# Reading a minibinder interface, replacement by replacement

The target is an SRPBCC family protein from Corallococcus.

Target sequence: MAEAYASQLIQAPADVVWDRVGGFDSLPRWHPGVVSSERVTRPDSGLLRRLTTRDGEVYLEARLAYDSNARSYAYEMVEGPLPVRDYVAKLRVTPVTATGQTFVEWHATFRLAPGHEGEAAALSQWIREEFFARGLRGLAHTFLPPPPRVPAPELEWRR

Starting binder sequence: SSENLPPEERRRRIDEIRKEASELQAELWKAIFQTTDPEKLEEVKELKSRLNFLVRDMYRTGEFDSEEFDEIFEEVRELLAR

Computed backbone of the complex, before any changes:
């Protein structure tokens, strides 16, 4: 069993972060590698999303669990271009009560497809870095203020 | 293509194309990390990109050109066999 994990501290309250990431269709709005996410319905799979990436890859993923109180959801990869099987992932949004920031985690477990067993480390690193960490960094960027314009000394305002 | 398949047969054919494309995409992913010859690596990247965009376009439009997929599947298999 291989795995991939990334986490990110976000400068926003957890309910605001969850509002942005908790929708199963949300990835194109915050993940820089995802161009579109389309809802797909199958009789035997419930809610699915079809993701198209900037590199043209297509992933079909089925939601396994959704818990808005715990601010988490889990999903499986039904079809895709990676040499995996039994791929299950979870995204979780947790408040950091001491600071008012938010801790977001993205975790997957999977087996390698037959004939690909020697690729576990490379694939785990790629998923962690190119999908999870890149996505979470992009998410964090959506909460940053825009850079100040130059010059900006007159941006002081009155109350 | 001008394929005029009944809707049920069109969906079946799309599913077959997608399954075969996924298998070859997995092999191309493997080849990215295993190919040391720079010229062959560029061919692998090119075919991976072409296959990715053909699959994307099929999903976007709901249409496909069978000869176009047959050709790229053969090109991919030939490259991987070298």
């Amino acid at each position: 069993m291989a795995e991939a994990y990334a986490s990110q501290l976000i400068q926003a309250p957890a309910d605001v972060v969850w509002d942005r990431v908790g929708g199963f269709d949300s990835l194109p709005r915050w993940h820089p590698g995802v161009v579109s996410s389309e809802r797909v319905t199958r009789p035997d799979s419930g809610l699915l999303r079809r993701l198209t990436t900037r590199d043209g890859e297509v992933y079909l993923e089925a939601r396994l669990a959704y818990d808005s109180n715990a601010r988490s959801y889990a999903y499986e990869m039904v079809e895709g271009p990676l040499p995996v099987r039994d791929y299950v992932a979870k995204l979780r949004v947790t408040p950091v009560t001491a600071t008012g920031q938010t801790f977001v985690e993205w975790h997957a477990t999977f087996r390698l497809a037959p004939g690909h067993e020697g690729e576990a480390a490379a694939l785990s690193q790629w998923i962690r870095e190119e999908f999870f960490a890149r996505g979470l960094r992009g998410l964090a960027h959506t909460f940053l203020p825009p850079p100040p314009r130059v010059p900006a000394p007159e941006l002081e305002w009155r109350r | 293509s001008s394929e005029n398949l009944p809707p049920e047969e069109r969906r079946r054919r799309i599913d077959e194309i997608r399954k075969e494309a996924s298998e070859l995409q997995a092999e191309l992913w493997k080849a990215i990390f295993q190919t040391t010859d720079p010229e062959k690596l560029e061919e692998v990247k090119e075919l991976k990109s072409r296959l990715n965009f053909l699959v994307r376009d099929m999903y976007r439009t709901g249409e496909f050109d069978s000869e176009e997929f047959d050709e790229i599947f053969e090109e991919v298999r030939e490259l991987l066999a070298r």

However plausible they seem, all structures and binding outcomes here are computed, not measured.

## Charged residues on the two helices

Should the variant with R18A and Q25N be considered a downgrade from the starting design?

Prediction: Yes, a downgrade. On the binder's first helix, Arg18 forms a salt bridge with target Glu79, despite the like charge of target Arg42 nearby, and Gln25 rests against target Pro81. With both shortened, the binder cannot be placed reliably. Lost reach may be the cause, though neither replacement can be singled out.

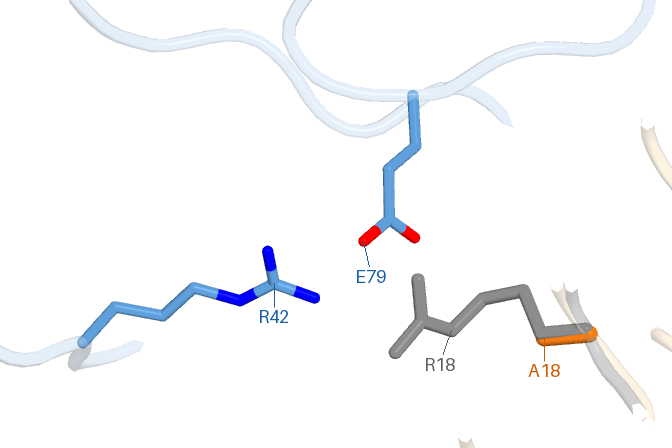
R18A near target Arg42 and Glu79, with the old side chain in gray, the new one in orange and target residues in blue. The close-ups each come from a single predicted structure, whose polar contacts are dashed; the text follows the consensus of the predictions, so the two can differ.

Should we expect the K48T variant to bind worse than the starting design?

Prediction: Yes, worse. Lys48, on the binder's second helix, pairs with target Glu57. Threonine is short and uncharged, so it presumably gives up that salt bridge, although the variant's position on the target is uncertain.

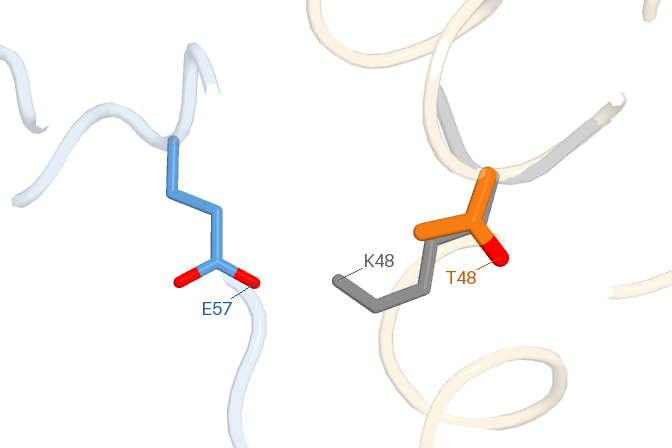
K48T and target Glu57, with the variant laid onto the earlier design's pose.

## Along the first helix

Claim: the F33V variant is a better predicted binder than the starting design. Agree or disagree?

Prediction: Agree, it binds better. Binder Phe33 has no steady partner on the target, and valine only grazes target Ala122, so the contacts hardly explain the gain. F33V is carried forward in the best design so far.

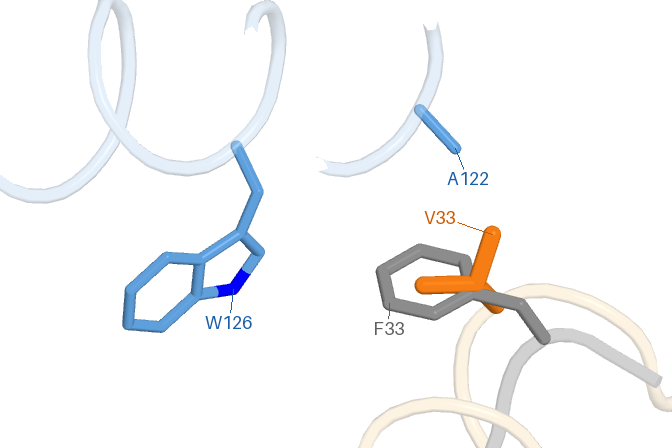
F33V beside target Ala122 and Trp126.

Does E27D hurt predicted binding?

Prediction: No, binding is essentially unchanged. Binder Glu27 hydrogen-bonds to His116 in a target loop, and aspartate does the same. A carboxylate apparently serves at either length. The best design so far keeps glutamate.

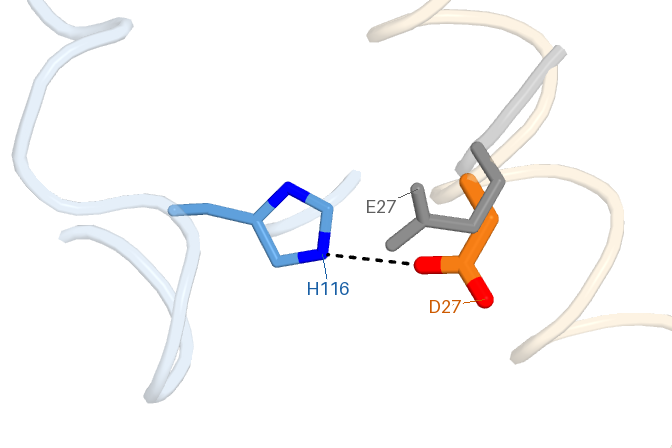
E27D beside target His116.

What does R18L do to the modelled strength of the complex?

Prediction: It weakens it greatly. In the best design so far, binder Arg18 only brushes target Val58, Glu79, Gly80 and Pro81, and the leucine variant has no dependable placement. Such light contacts do not explain so large a loss. Both alanine and leucine remove a positive charge near target Glu79, however, so electrostatic attraction may matter here.

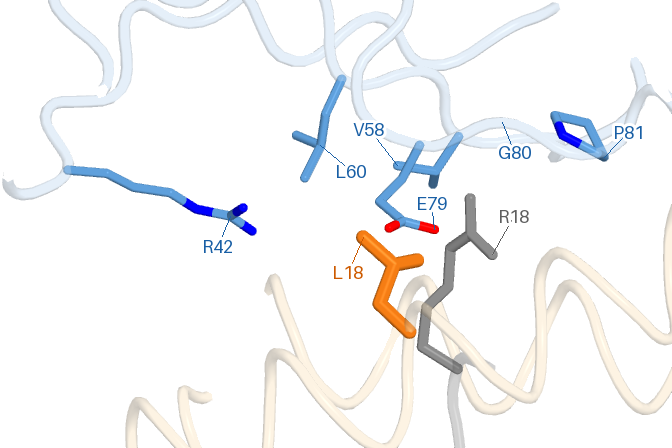
R18L among target Arg42, Val58, Leu60, Glu79, Gly80 and Pro81.

## Facing the target's Asp55 and Pro81 loops

If you tried F53Y in the binder, what outcome would you anticipate?

Prediction: A decline. Phe53, on the binder's second helix, lies against target Asp55 and Gly56, where glycine's lack of a side chain lets a ring approach the backbone. Tyrosine adds only a hydroxyl, yet leaves the binding arrangement uncertain. That polar group may be hard to accommodate.

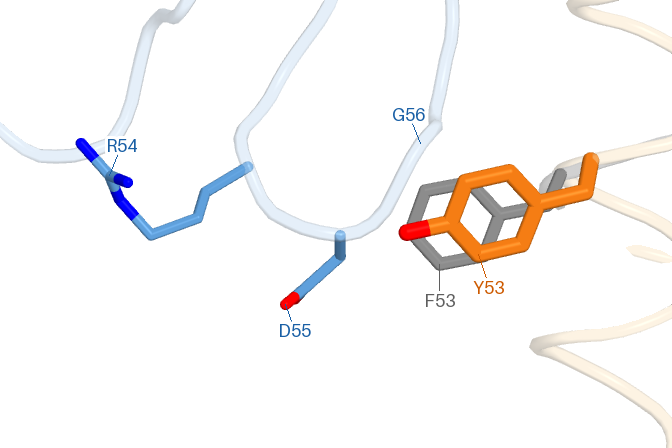
F53Y beside target Arg54, Asp55 and Gly56.

Would you count the variant with Q25R and K48L as a downgrade from the best design so far?

Prediction: Yes, a large downgrade. Binder Gln25 meets target Pro81 and binder Lys48 pairs with target Glu57, while the variant yields no trustworthy contacts. Leucine, like threonine before it, cannot form the salt bridge. The longer, charged arginine may add a cost of its own.

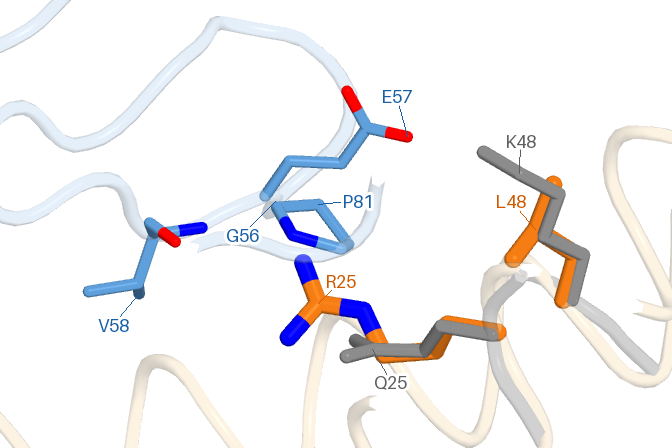
Q25R and K48L with target Gly56, Glu57, Val58 and Pro81, the variant laid onto the earlier design's pose.

Is the variant with S22H and S49L expected to bind worse than the best design so far?

Prediction: No, it should bind far better. On the binder's first helix, Ser22 scarcely reaches target Gly80, whereas histidine lies along target Glu79, Gly80 and Pro81. On the second, Ser49 has no lasting contact, whereas leucine settles against target Asp55. The larger side chains seem to fill space the serines leave empty, though their separate shares are unknown. Both are carried forward.

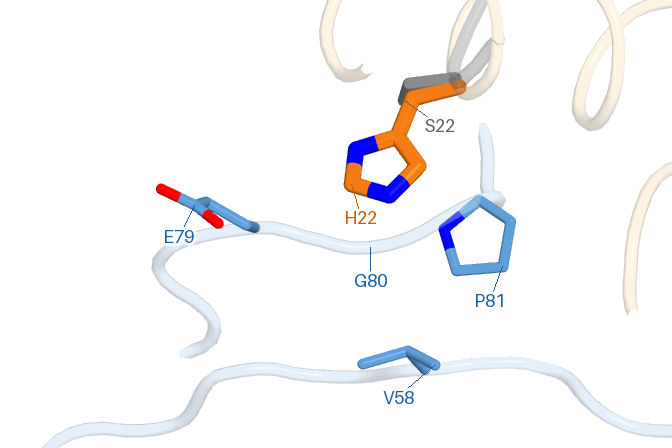
S22H beside target Val58, Glu79, Gly80 and Pro81.

## The target's strands and neighbouring loops

Claim: E27H with R56L improves predicted binding over the best design so far. Agree or disagree?

Prediction: Disagree; it binds far worse. Histidine at binder position 27 trades the hydrogen bond to target His116 for a glancing contact. Arg56, on the binder's second helix, spans target Thr52, Gly56 and Val58, while leucine keeps only Thr52 and Val58. Binder His22 also loses target Pro81, and binder Leu49 loses target Asp55, suggesting that the disturbance spreads across the interface.

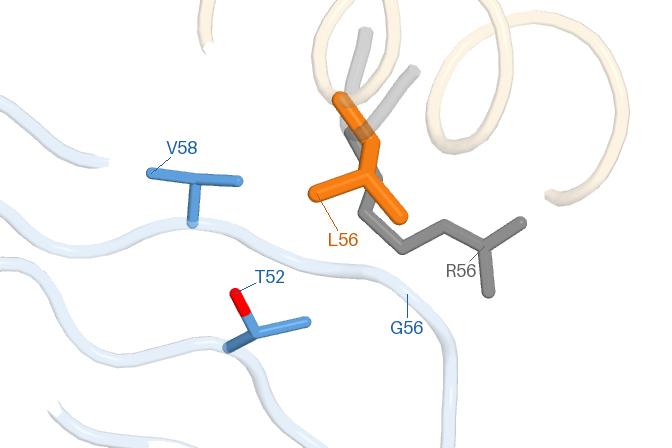
R56L beside target Thr52, Gly56 and Val58.

Does combining A26F with R56T hurt predicted binding?

Prediction: Yes, it hurts badly. Binder Ala26 nestles against target Pro83, and its backbone hydrogen-bonds to that of target Pro81. Phenylalanine may crowd this close approach, while threonine probably cannot cover the strand surface that binder Arg56 does. Both ideas are tentative, because the variant cannot be positioned with confidence.

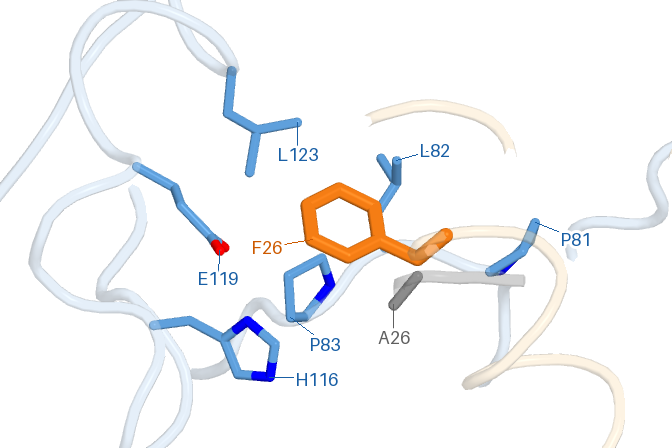
A26F among target Pro81, Leu82, Pro83, His116, Glu119 and Leu123.

What do E27R and R56S together do to the computed strength of the complex?

Prediction: They weaken it greatly. Arginine at binder position 27 loses the hydrogen bond to target His116 and finds no steady substitute. Serine at 56 retains target Gly56 but gives up Thr52 and Val58. A hydrogen bond from binder Tyr59 to target Glu79 also disappears. The charge reversal, the shortening or both could be responsible.

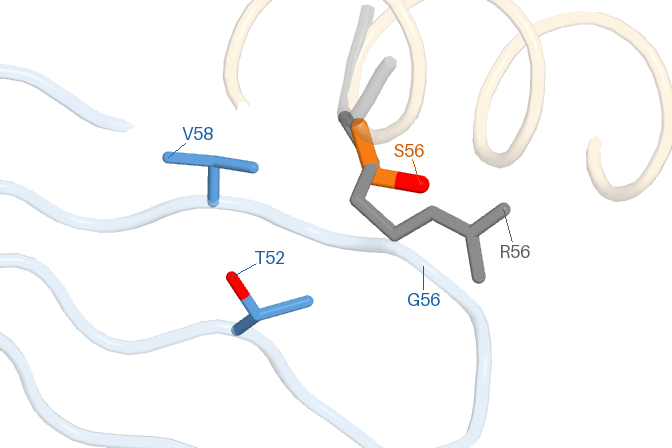
R56S beside target Thr52, Gly56 and Val58.

If you tried L49R with N52H, what would you anticipate for binding?

Prediction: A steep decline. Binder Leu49 leans on target Asp55, while binder Asn52 hydrogen-bonds to that residue's backbone and sits against target Gly56. Arginine might look a natural partner for aspartate, but no reliable arrangement emerges to support the pairing. This turn may depend more on close fit than on opposite charges.

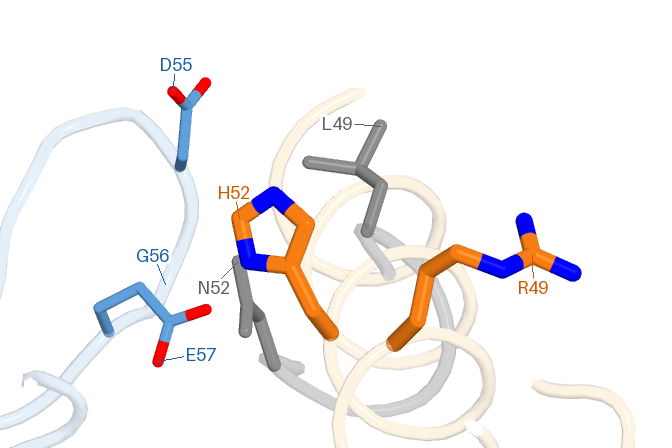
N52H and L49R beside target Asp55, Gly56 and Glu57.

## From target Glu119 and Trp126 across to Asp55

Should the variant with K30H and L49G be considered a step down from the best design so far?

Prediction: Yes, a large step down. Lys30, on the binder's first helix, forms a salt bridge with target Glu119 that the shorter, mostly neutral histidine is unlikely to keep. Glycine removes the side chain that meets target Asp55 and can also loosen a helix. Either could contribute, and where this variant sits is unclear.

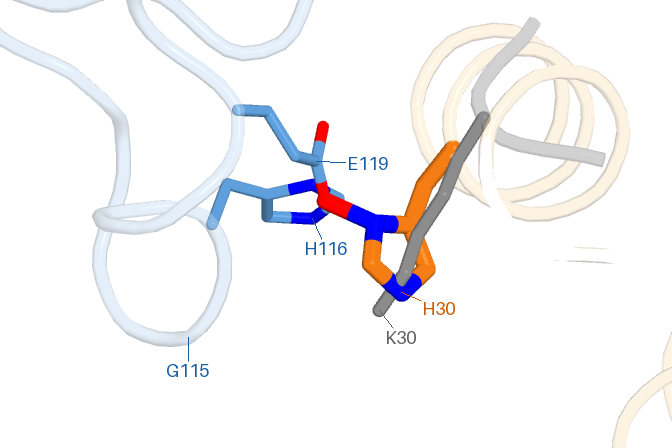
K30H beside target Gly115, His116 and Glu119.

Should we expect the variant with A26L and W29K to bind worse than the best design so far?

Prediction: Yes, far worse. Trp29, on the binder's first helix, covers a largely nonpolar patch made of target Pro83, Glu119, Ala122, Leu123 and Trp126. The variant sits differently: its Lys29 lies by target Gly56 and forms salt bridges with Asp55 and Glu57, and its Leu26 lacks the contact that alanine has with target Pro83. The new charge pairs apparently cannot make up for the lost fit.

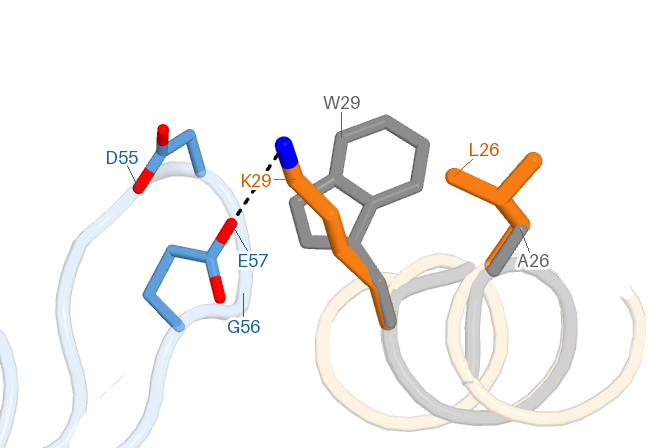
W29K and A26L with target Asp55, Gly56 and Glu57, the old binder laid onto the new pose.

Claim: L49K with R56A makes a better predicted binder than the best design so far. Agree or disagree?

Prediction: Disagree; it binds far worse. Despite its charge, binder Lys49 does not keep leucine's contact with target Asp55. Binder Ala56 loses target Thr52 and only skims Gly56 and Val58. On the other helix, His22 loses its contact with target Pro81, and Ala26 its backbone hydrogen bond. Less support under one helix may unsettle the other.

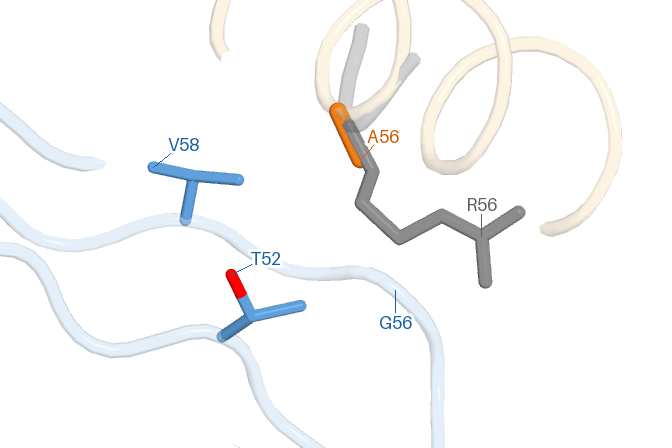
R56A beside target Thr52, Gly56 and Val58.

Do K30V and N52Y together hurt modelled binding?

Prediction: Yes, severely. Valine cannot reproduce binder Lys30's salt bridge to target Glu119, and tyrosine may be too large for the spot where binder Asn52 bonds to the backbone of target Asp55. The variant's placement is too uncertain to check either explanation.

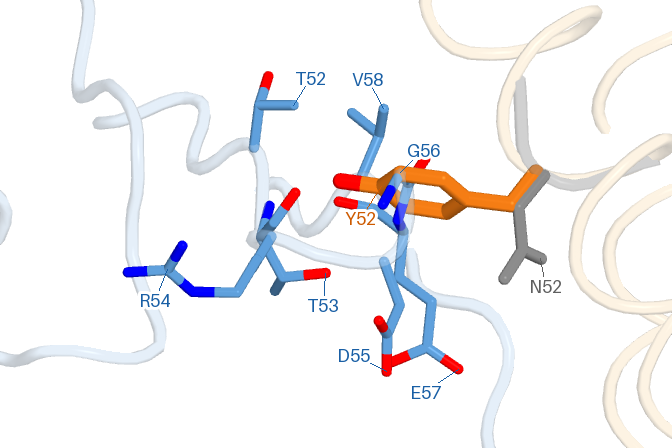
N52Y along target Thr52 through Val58, with the variant laid onto the earlier design's pose.

## The later turns of each helix

What do Q34H and Y59L do to the predicted strength of the complex?

Prediction: They strengthen it. Binder Gln34 only just reaches target Glu119, whereas histidine hydrogen-bonds to it. Binder Tyr59 contacts target Arg50 and Val58 and hydrogen-bonds to Glu79, while leucine keeps only the nonpolar contact with Val58. Binder Ala26 also loses its backbone bond to target Pro81. The new hydrogen bond may offset these losses, but the contacts do not fully explain the gain. Both replacements are carried forward.

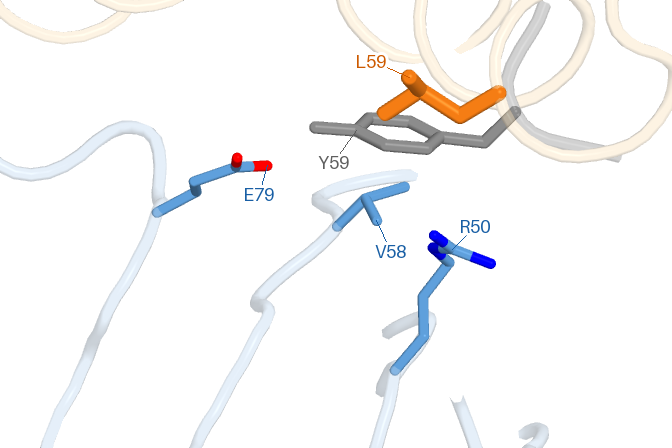
Y59L beside target Arg50, Val58 and Glu79.

If you tried F53V in the best design so far, what outcome would you anticipate?

Prediction: A decline. Binder Phe53 rests on target Asp55 and Gly56, while valine makes no consistent contact and is probably too short. Taken with the tyrosine variant, this suggests a preference for a side chain with both reach and a nonpolar tip. Phenylalanine stays.

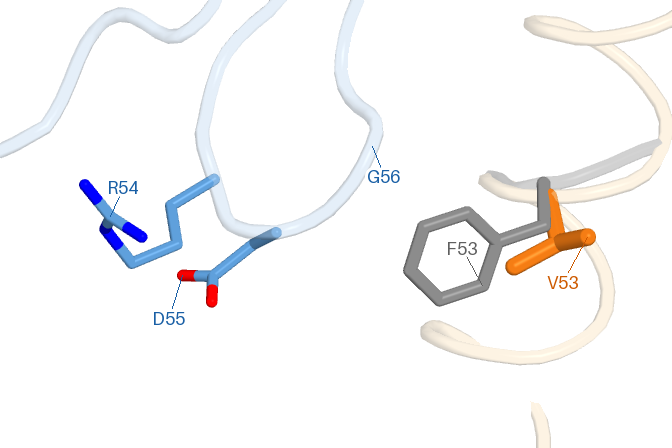
F53V beside target Arg54, Asp55 and Gly56.

## The whole interface

The best design overall carries S22H, F33V, Q34H, S49L and Y59L. It is predicted to bind far better than the starting design, and its interface is modelled with confidence.

Final binder sequence: SSENLPPEERRRRIDEIRKEAHELQAELWKAIVHTTDPEKLEEVKELKLRLNFLVRDMLRTGEFDSEEFDEIFEEVRELLAR

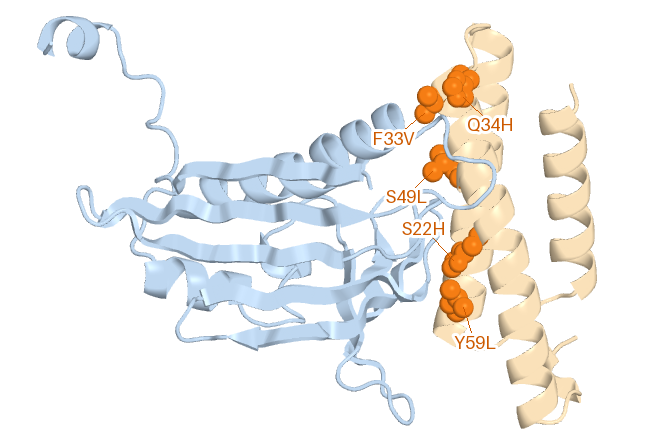
The whole final complex, with the target in pale blue, the binder in pale orange and side chains that differ from the start as orange spheres.

What does this target want from a binder? On the first helix, the predictions favor a large aromatic, Trp29, over the target patch around Leu123 and Trp126, and a small Ala26 against target Pro83. Binder His22 and Gln25 cover target Pro81, and valine is preferred to phenylalanine at position 33. Polar partners surround them: binder Arg18 for target Glu79, either acidic residue at 27 for target His116, and binder Lys30 and His34 for target Glu119.

On the second helix, they favor a positive Lys48 opposite target Glu57. Nonpolar Leu49 and Phe53 and a compact hydrogen-bonding Asn52 fit around the target's Asp55 turn. The binder's long Arg56 spans target Thr52, Gly56 and Val58, and its Leu59 also meets Val58.

The predictions argue against removing the binder's positive charges at 18, 30 and 48, shortening Arg56, enlarging Ala26 or Asn52, putting a positive charge at 29 or 49, or exchanging Phe53 for tyrosine or valine. The cautions at 18, 48 and 53 are the firmest because they rest on single replacements, while the others are inferred from pairs.